The target was a cytoplasmic protein from Flavobacteriaceae, possibly a single domain of it.

Target sequence: MQEPLFDHKLLIEMAWYKMPFGAHKGRFLSELPEAYYVWFRRQGFPEGKLGNYMQSVYDMKVNGIEEMLREIRRNTVNDRPVF

Starting antibody Fv, numbered sequentially along each chain: VH: EVQLVESGGGLVQPGGSLRLSCAASGFTFSYDFMNWVRQAPGKGLEWVGEIQNKFYSYTTHYAESVKGRFTISRDDSKNSLYLQMNSLKTEDTAVYYCARDFSPFGVSPDGDDNESPWGQGTTVTVSS VL: DIVMTQTPLSLSVTPGQPASISCKSSQSLQGPFGINMLNWVLQKPGQSPQRLIYEASNRDSGVPDRFSGSGSGTDFTLKISRVEAEDVGVYYCMQQELPHTFGQGTKLEIK

Co-folded model of the target and the binder:
Amino acid sequence: MQEPLFDHKLLIEMAWYKMPFGAHKGRFLSELPEAYYVWFRRQGFPEGKLGNYMQSVYDMKVNGIEEMLREIRRNTVNDRPVF
Amino acid sequence: EVQLVESGGGLVQPGGSLRLSCAASGFTFSYDFMNWVRQAPGKGLEWVGEIQNKFYSYTTHYAESVKGRFTISRDDSKNSLYLQMNSLKTEDTAVYYCARDFSPFGVSPDGDDNESPWGQGTTVTVSS
Amino acid sequence: DIVMTQTPLSLSVTPGQPASISCKSSQSLQGPFGINMLNWVLQKPGQSPQRLIYEASNRDSGVPDRFSGSGSGTDFTLKISRVEAEDVGVYYCMQQELPHTFGQGTKLEIK
């Protein structure tokens, strides 16, 4: 059902990861509209890291636990991944 | 300001080939999924196929009626979409439209309104 | 393929009167979060198609509020509360699963 989360570092990275294209470029993956995710789920998520993170965020949204990503961001403001 | 202009239509005999082009402007073409839709004389709309963007490895999908005969391609450096039609049949006679992604959100980085930017169409006639 | 069936195939309406067009799909178009992936498209005489409604009930930018979409699952309706002369054309429903499919079209004419 929900895809397994591997470790804490990956979860933090996913929480800070931003959409690199489209109408919602620059938004955190947790903040993309549900309809946007429904579209990607039907057509396929992008290849690579972006697609893997989007799939995981989609699964979290379907299970009603995506608020965890917002909590992670609030708790890691001074330890953001990637410059 | 978004424009799509199809070209390359014409008269061709059954079994022949034809290549259509669609020139795009006014949006970031390289991030958009692109579609071909056709309309036979006096008939309704029929989706022909799509080509996705570089993040999806330019994956294509086709209507069953054209699989194996039609090939969609794109050249992002020229903002151009193409339809190679082989083994043409009389039932392929139609006006061919190119169109952007049908999703309200699209995959375009510009986030512009998806104001039904369909081209004006190009006519393909397959007749003996 | 998902078959889209429109009724009626033709409408003749007096200006100012309402119009209603039905679209039925052979499979549910309702996806996760209750979102129905159904568009309504208008082709005016001599023009290219244009989208009016997305996700069954949301009007595109610039579409007059006399147009409304409703329905879910397999049954969808487009309503025009007061038909105007500029509304003439052929209305199509379209589903967004691959392969994309259109209804047969409904021709709207003014009496």

The structures and binding effects here are predictions rather than measurements, and they may be mistaken.

## Candidate 1: VH F55R

VH F55, in CDR-H2, rested against target F21 and shared a backbone-to-backbone hydrogen bond with target E47. With arginine there, predicted binding was reduced, and the starting design remained the running best. The variant could not be placed reliably on the target, though a flexible, charged side chain is plausibly a poorer partner for a phenyl ring.

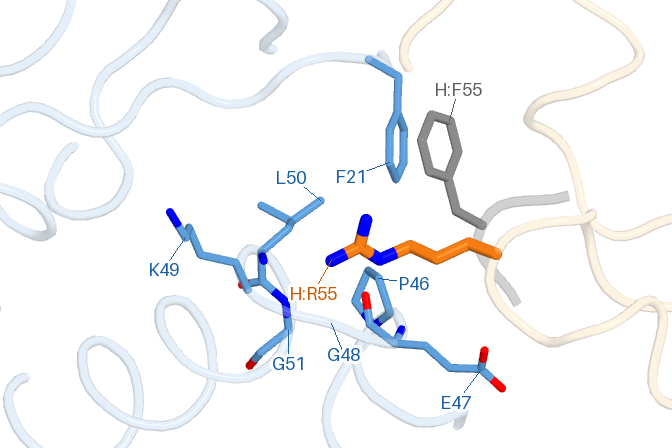
VH F55R laid onto the earlier pose near target F21, P46 and E47, with the old side chain gray, the new one orange and target residues blue. The close-ups each come from a single predicted structure, whose polar contacts are dashed; some don't hold up in repeat predictions, and the text doesn't count them.

## Candidate 2: VH F55P

The same phenylalanine beside target F21 and E47 became proline. This mutation was also expected to hurt and was dropped. Again there was no trustworthy pose to inspect. Proline removes the aromatic ring and constrains the backbone, so it could have disturbed both original contacts.

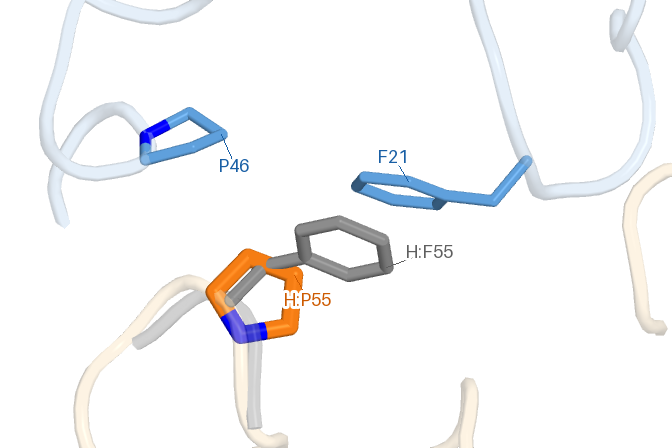
VH F55P laid onto the earlier pose, with target F21 and P46.

## Candidate 3: VL G31Y

Tyrosine replaced a CDR-L1 glycine that only grazed target R42. Predicted binding improved, making this the running best. The new ring lay against target V38 and R41, probably covering surface that glycine could not reach. That apparently outweighed two lost contacts with target R42: a backbone hydrogen bond from VL L29 and packing by VL M37.

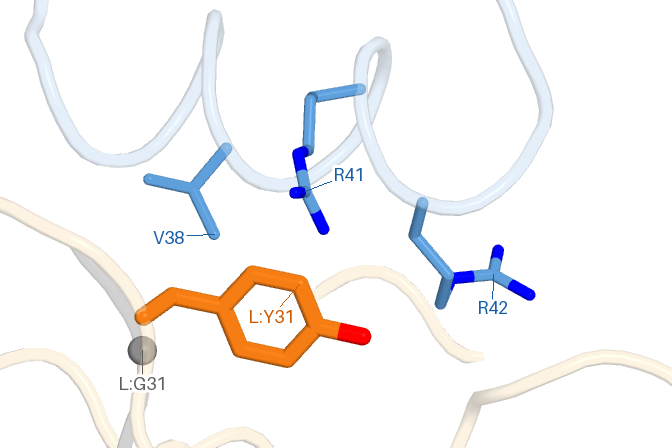
VL G31Y with target V38, R41 and R42.

## Candidate 4: VL P32S

The neighboring proline, which now touched target V62, was changed to serine. Predicted binding was essentially unchanged, so proline stayed. Serine sat against target Y58 and hydrogen-bonded to it, which suggests a roughly even trade of a nonpolar contact for a polar one.

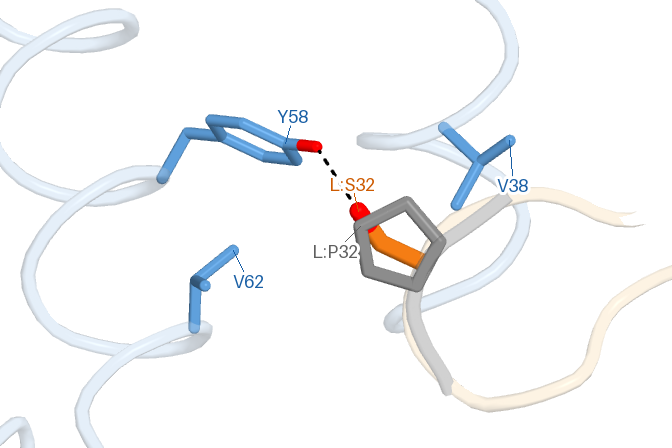
VL P32S with target V38, Y58 and V62.

## Candidate 5: VL Q96W

In CDR-L3, VL Q96 leaned on target R42 and made a backbone hydrogen bond with it. Substituting tryptophan reduced predicted binding, and glutamine was retained. The indole reached target W39, but both R42 contacts disappeared, and the new aromatic packing presumably did not make up for them.

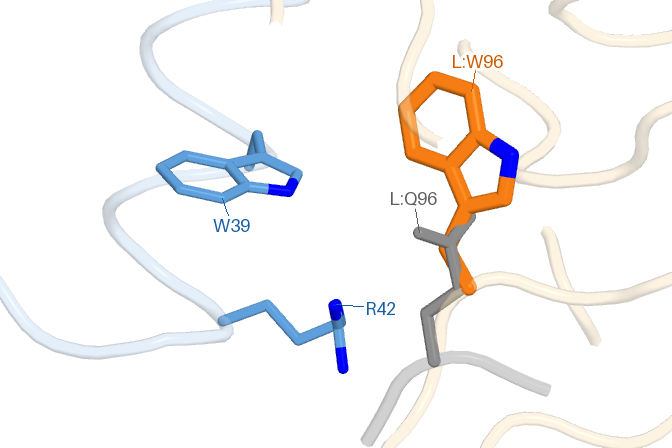
VL Q96W with target W39 and R42.

## Candidate 6: VH Q52R and VH F55Y

Two CDR-H2 positions changed together. VH Q52 had only brushed target Q43, while VH F55 contacted target P20 and F21 and kept its backbone bond to target E47. The pair was expected to help, and both mutations entered the running best.

Arginine lay along target Q43 and hydrogen-bonded to its backbone and side chain, whereas tyrosine reproduced the phenylalanine's contacts. The longer reach of arginine is a plausible explanation, but this candidate did not separate the two mutations.

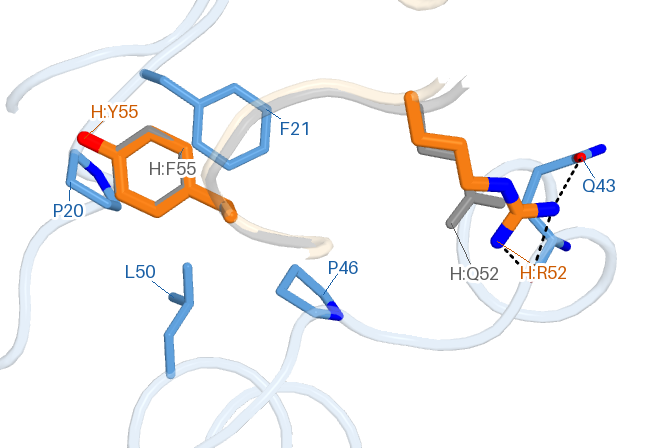
VH Q52R and VH F55Y with target P20, F21 and Q43.

## Candidate 7: VH Y56K

This mutation put lysine in place of a CDR-H2 tyrosine that nestled among target F40, G44, F45 and P46 and hydrogen-bonded to the G44 backbone. Predicted binding fell sharply, and the running best stood.

Lysine touched only target G44. Elsewhere, VH Y55 exchanged target P20 for P46, VL P32 lost target V62, and VL I35 lost target E34. A slender, charged chain probably could not fill the space of the ring, and the interface seemed to shift as a result.

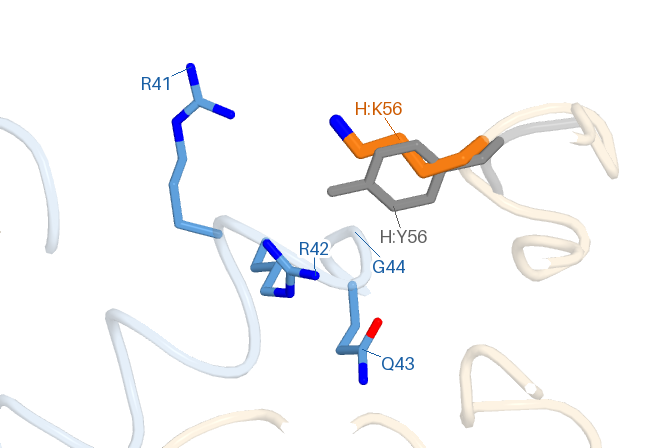
VH Y56K near target R42, Q43 and G44, with the old binder laid onto the new pose.

## Candidate 8: VL P32S

Serine again replaced the proline against target V62, now in a design carrying VH Q52R and VH F55Y. This time predicted binding improved, and the mutation was carried forward.

Serine made the same packing contact and hydrogen bond with target Y58 as before. Meanwhile, target Q43 lost its contact with VH F33 and its side-chain hydrogen bond with VH R52. These contacts do not explain the different outcome, although the value of serine may have depended on the rest of the design.

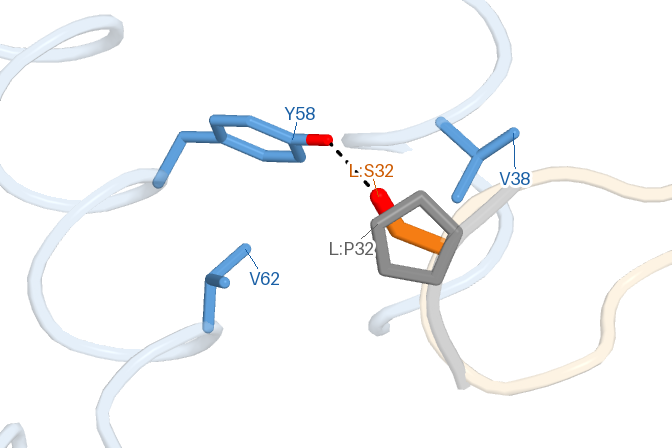
VL P32S beside target V38, Y58 and V62.

## Candidate 9: VL I35F

VL I35, in CDR-L1, sat against A35 and V38 on a target helix. Enlarging it to phenylalanine was expected to hurt, so isoleucine remained. The ring kept both contacts and added target E34, but VL M37 lost touch with target A35. The extra bulk may have crowded a patch that the smaller residue already fitted.

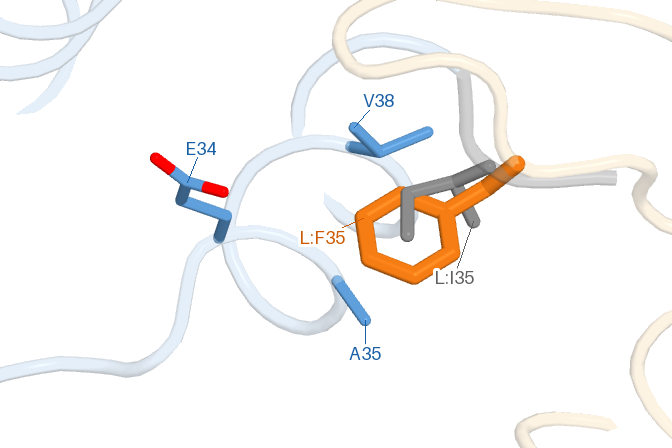
VL I35F with target E34, A35 and V38.

## Candidate 10: VL E97D

A CDR-L3 glutamate that lay against target R42 and formed a salt bridge with it was shortened to aspartate. The result was improved predicted binding and a new running best. Aspartate kept the salt bridge without the packing. With one fewer rotatable bond, it may have given up less freedom in pairing with the arginine.

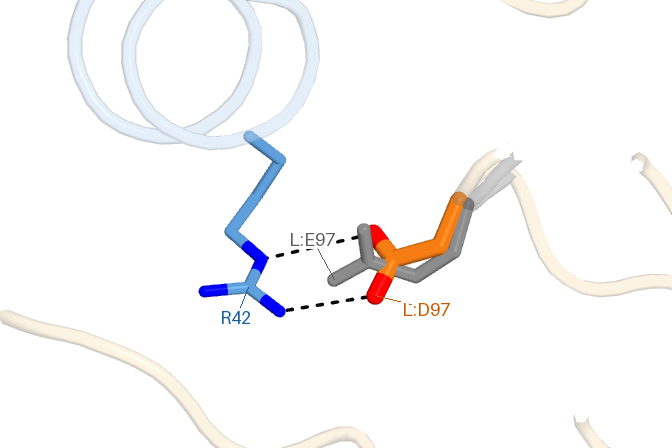
VL E97D with target R42.

## Candidate 11: VH P109W

Tryptophan replaced a CDR-H3 proline that made only glancing contact with target A23. Predicted binding was greatly reduced, and the mutation was discarded.

The indole met target H24, and VH R52 regained its side-chain hydrogen bond to target Q43. However, VL F33 lost target Y58 and VL M37 lost target A35. Proline may have been shaping the loop, or the large ring may have nudged VL out of position.

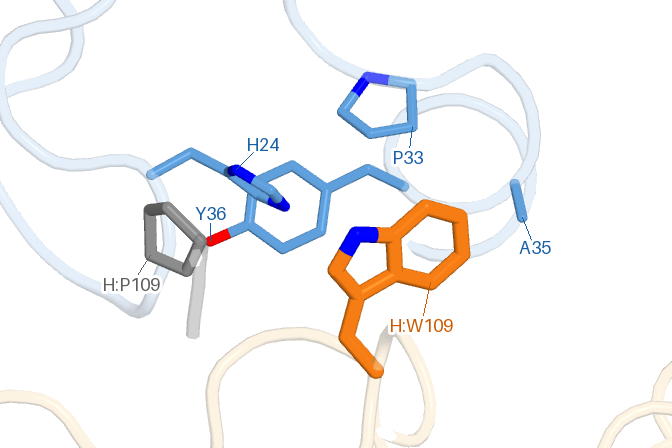
VH P109W near target H24, P33, A35 and Y36, with the old binder laid onto the new pose.

## Candidate 12: VH Y56I

The tyrosine contacting target F40, G44, F45 and P46 was next changed to isoleucine. This was expected to hurt badly, and tyrosine stayed. Isoleucine reached target F40 and P46 but lost G44, F45 and the hydrogen bond. VL L98 picked up target Q43, while VL M37 lost target A35. Together with the lysine result, this suggests that the site favored a flat ring with a hydrogen-bonding group, and that hydrophobicity alone was insufficient.

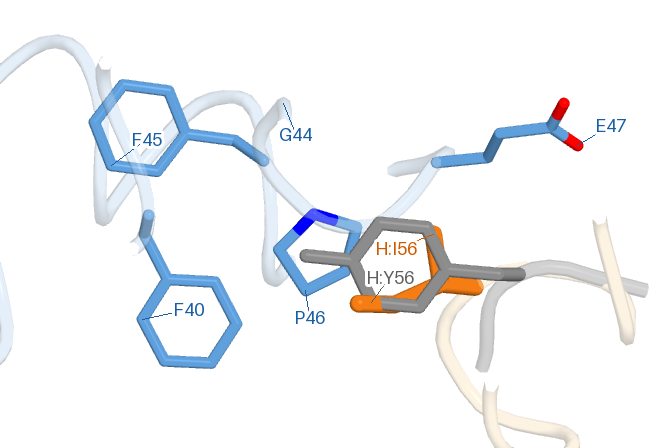
VH Y56I with target F40, G44, F45 and P46.

## Candidate 13: VH R52H

VH R52, which rested on target Q43 and hydrogen-bonded to its backbone, became histidine. Predicted binding dropped, so the running best kept arginine. Histidine scarcely reached Q43, probably because it was too short. This single mutation supported a contribution from arginine itself.

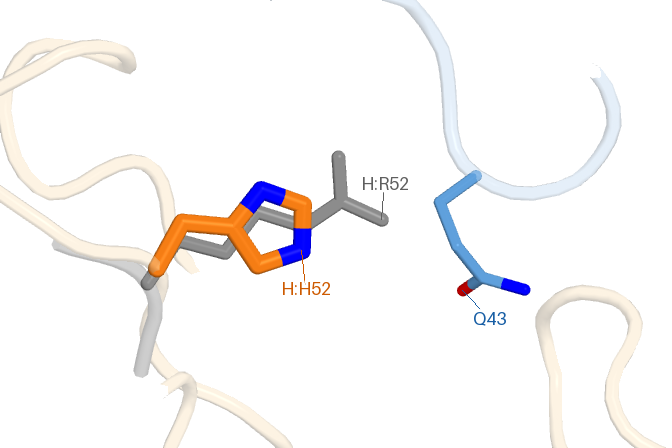
VH R52H with target Q43.

## Candidate 14: VH R52G and VH G106T

Glycine replaced the same arginine at target Q43, and threonine replaced a CDR-H3 glycine that skimmed target A23. Together they reduced predicted binding, and neither was kept.

Neither new residue held a steady target contact. VH E50 gained a hydrogen bond to target Q43 and VH F105 reached target F21 and F40, but VL Q96 lost its backbone bond to Q43 and VL M37 lost target A35. A cost for removing arginine would fit the histidine result, though threonine may also have contributed.

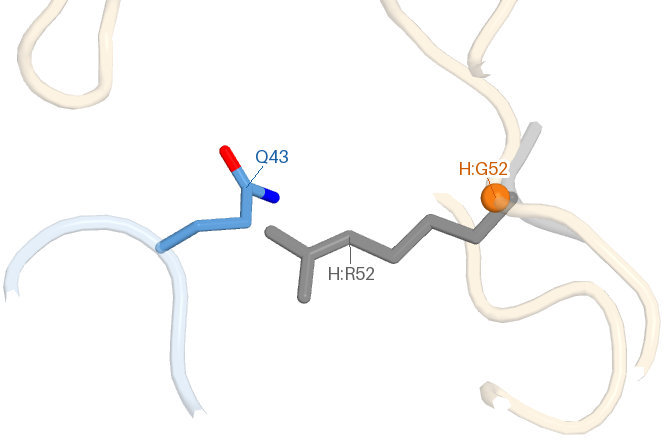
VH R52G with target Q43.

## Candidate 15: VL F33Y

This mutation added a hydroxyl to a CDR-L1 ring surrounded by target E34, V38, Y58, K61 and V62. A large reduction in predicted binding followed, and phenylalanine was retained. Tyrosine hydrogen-bonded to the backbones of target K61 and V62 and kept most of the packing, but lost target Y58. Accommodating the hydroxyl may have displaced the ring or cost more in lost hydration than the new bonds returned.

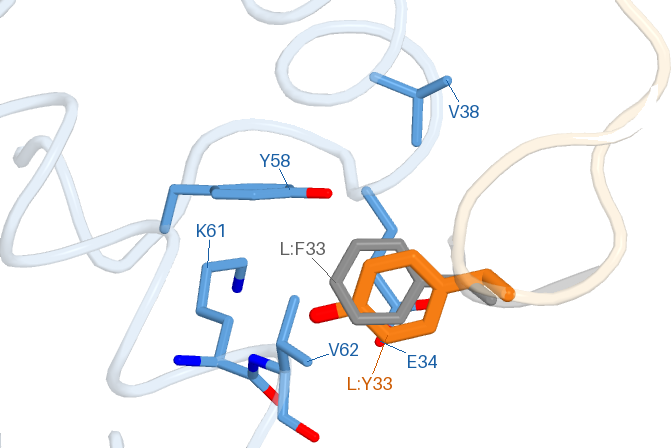
VL F33Y with target E34, V38, Y58, K61 and V62.

## Candidate 16: VH Y31D and VL Y31D

Two tyrosines became aspartates. VH Y31, in CDR-H1, had covered target F21, G22 and K25 and hydrogen-bonded to K25, while VL Y31 lay against target V38 and R42. The combination was expected to hurt severely and was not adopted.

VH D31 kept only target F21, whereas VL D31 still touched both partners. VH F33 no longer packed against target W39, nor VH R52 against target Q43, and VL S32 lost its hydrogen bond to target Y58. Small, charged side chains probably covered these partly nonpolar surfaces poorly, but the loss cannot be assigned to either mutation alone.

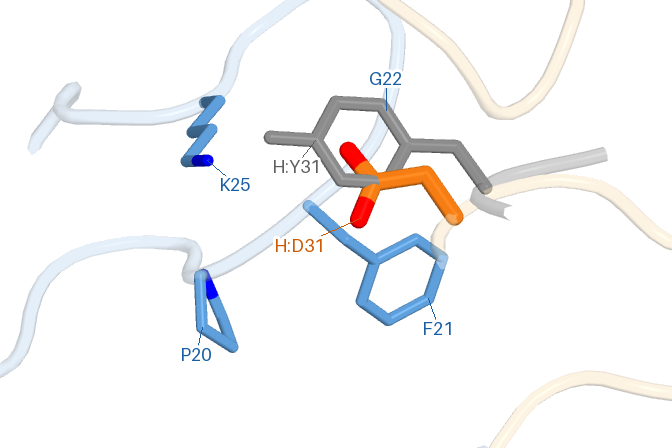
VH Y31D with target P20, F21, G22 and K25.

## The overall picture

Candidate 10 was the best of the series, with predicted binding greatly improved over the start. It carried VH Q52R, VH F55Y, VL G31Y, VL P32S and VL E97D.

Final sequence: VH: EVQLVESGGGLVQPGGSLRLSCAASGFTFSYDFMNWVRQAPGKGLEWVGEIRNKYYSYTTHYAESVKGRFTISRDDSKNSLYLQMNSLKTEDTAVYYCARDFSPFGVSPDGDDNESPWGQGTTVTVSS VL: DIVMTQTPLSLSVTPGQPASISCKSSQSLQYSFGINMLNWVLQKPGQSPQRLIYEASNRDSGVPDRFSGSGSGTDFTLKISRVEAEDVGVYYCMQQDLPHTFGQGTKLEIK

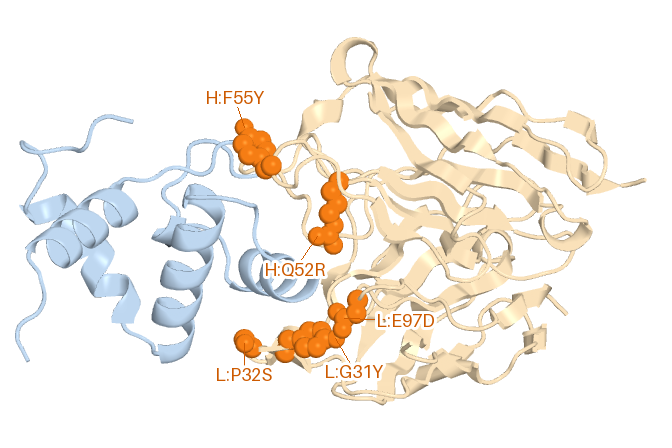
The whole final complex, with the target pale blue, the binder pale orange and side chains that differ from the start as orange spheres.

The predictions favored aromatic coverage of two target regions. Around the loops containing target F21 and G44, that meant tyrosine at VH 56, an aromatic ring at VH 55 and probably tyrosine at VH 31. On the helical surface around target V38 and Y58, it meant phenylalanine at VL 33 and tyrosine at VL 31, supported by isoleucine at VL 35.

The favored polar partners were a long arginine at VH 52 for the backbone of target Q43, a short aspartate at VL 97 for target R42 and, in the later background, serine at VL 32 for target Y58.

The predictions argued against replacing the interface rings with charged or nonaromatic residues, adding a hydroxyl at VL 33, or putting bulky rings at VL 35, VL 96 or VH 109, where new contacts came at the expense of existing ones.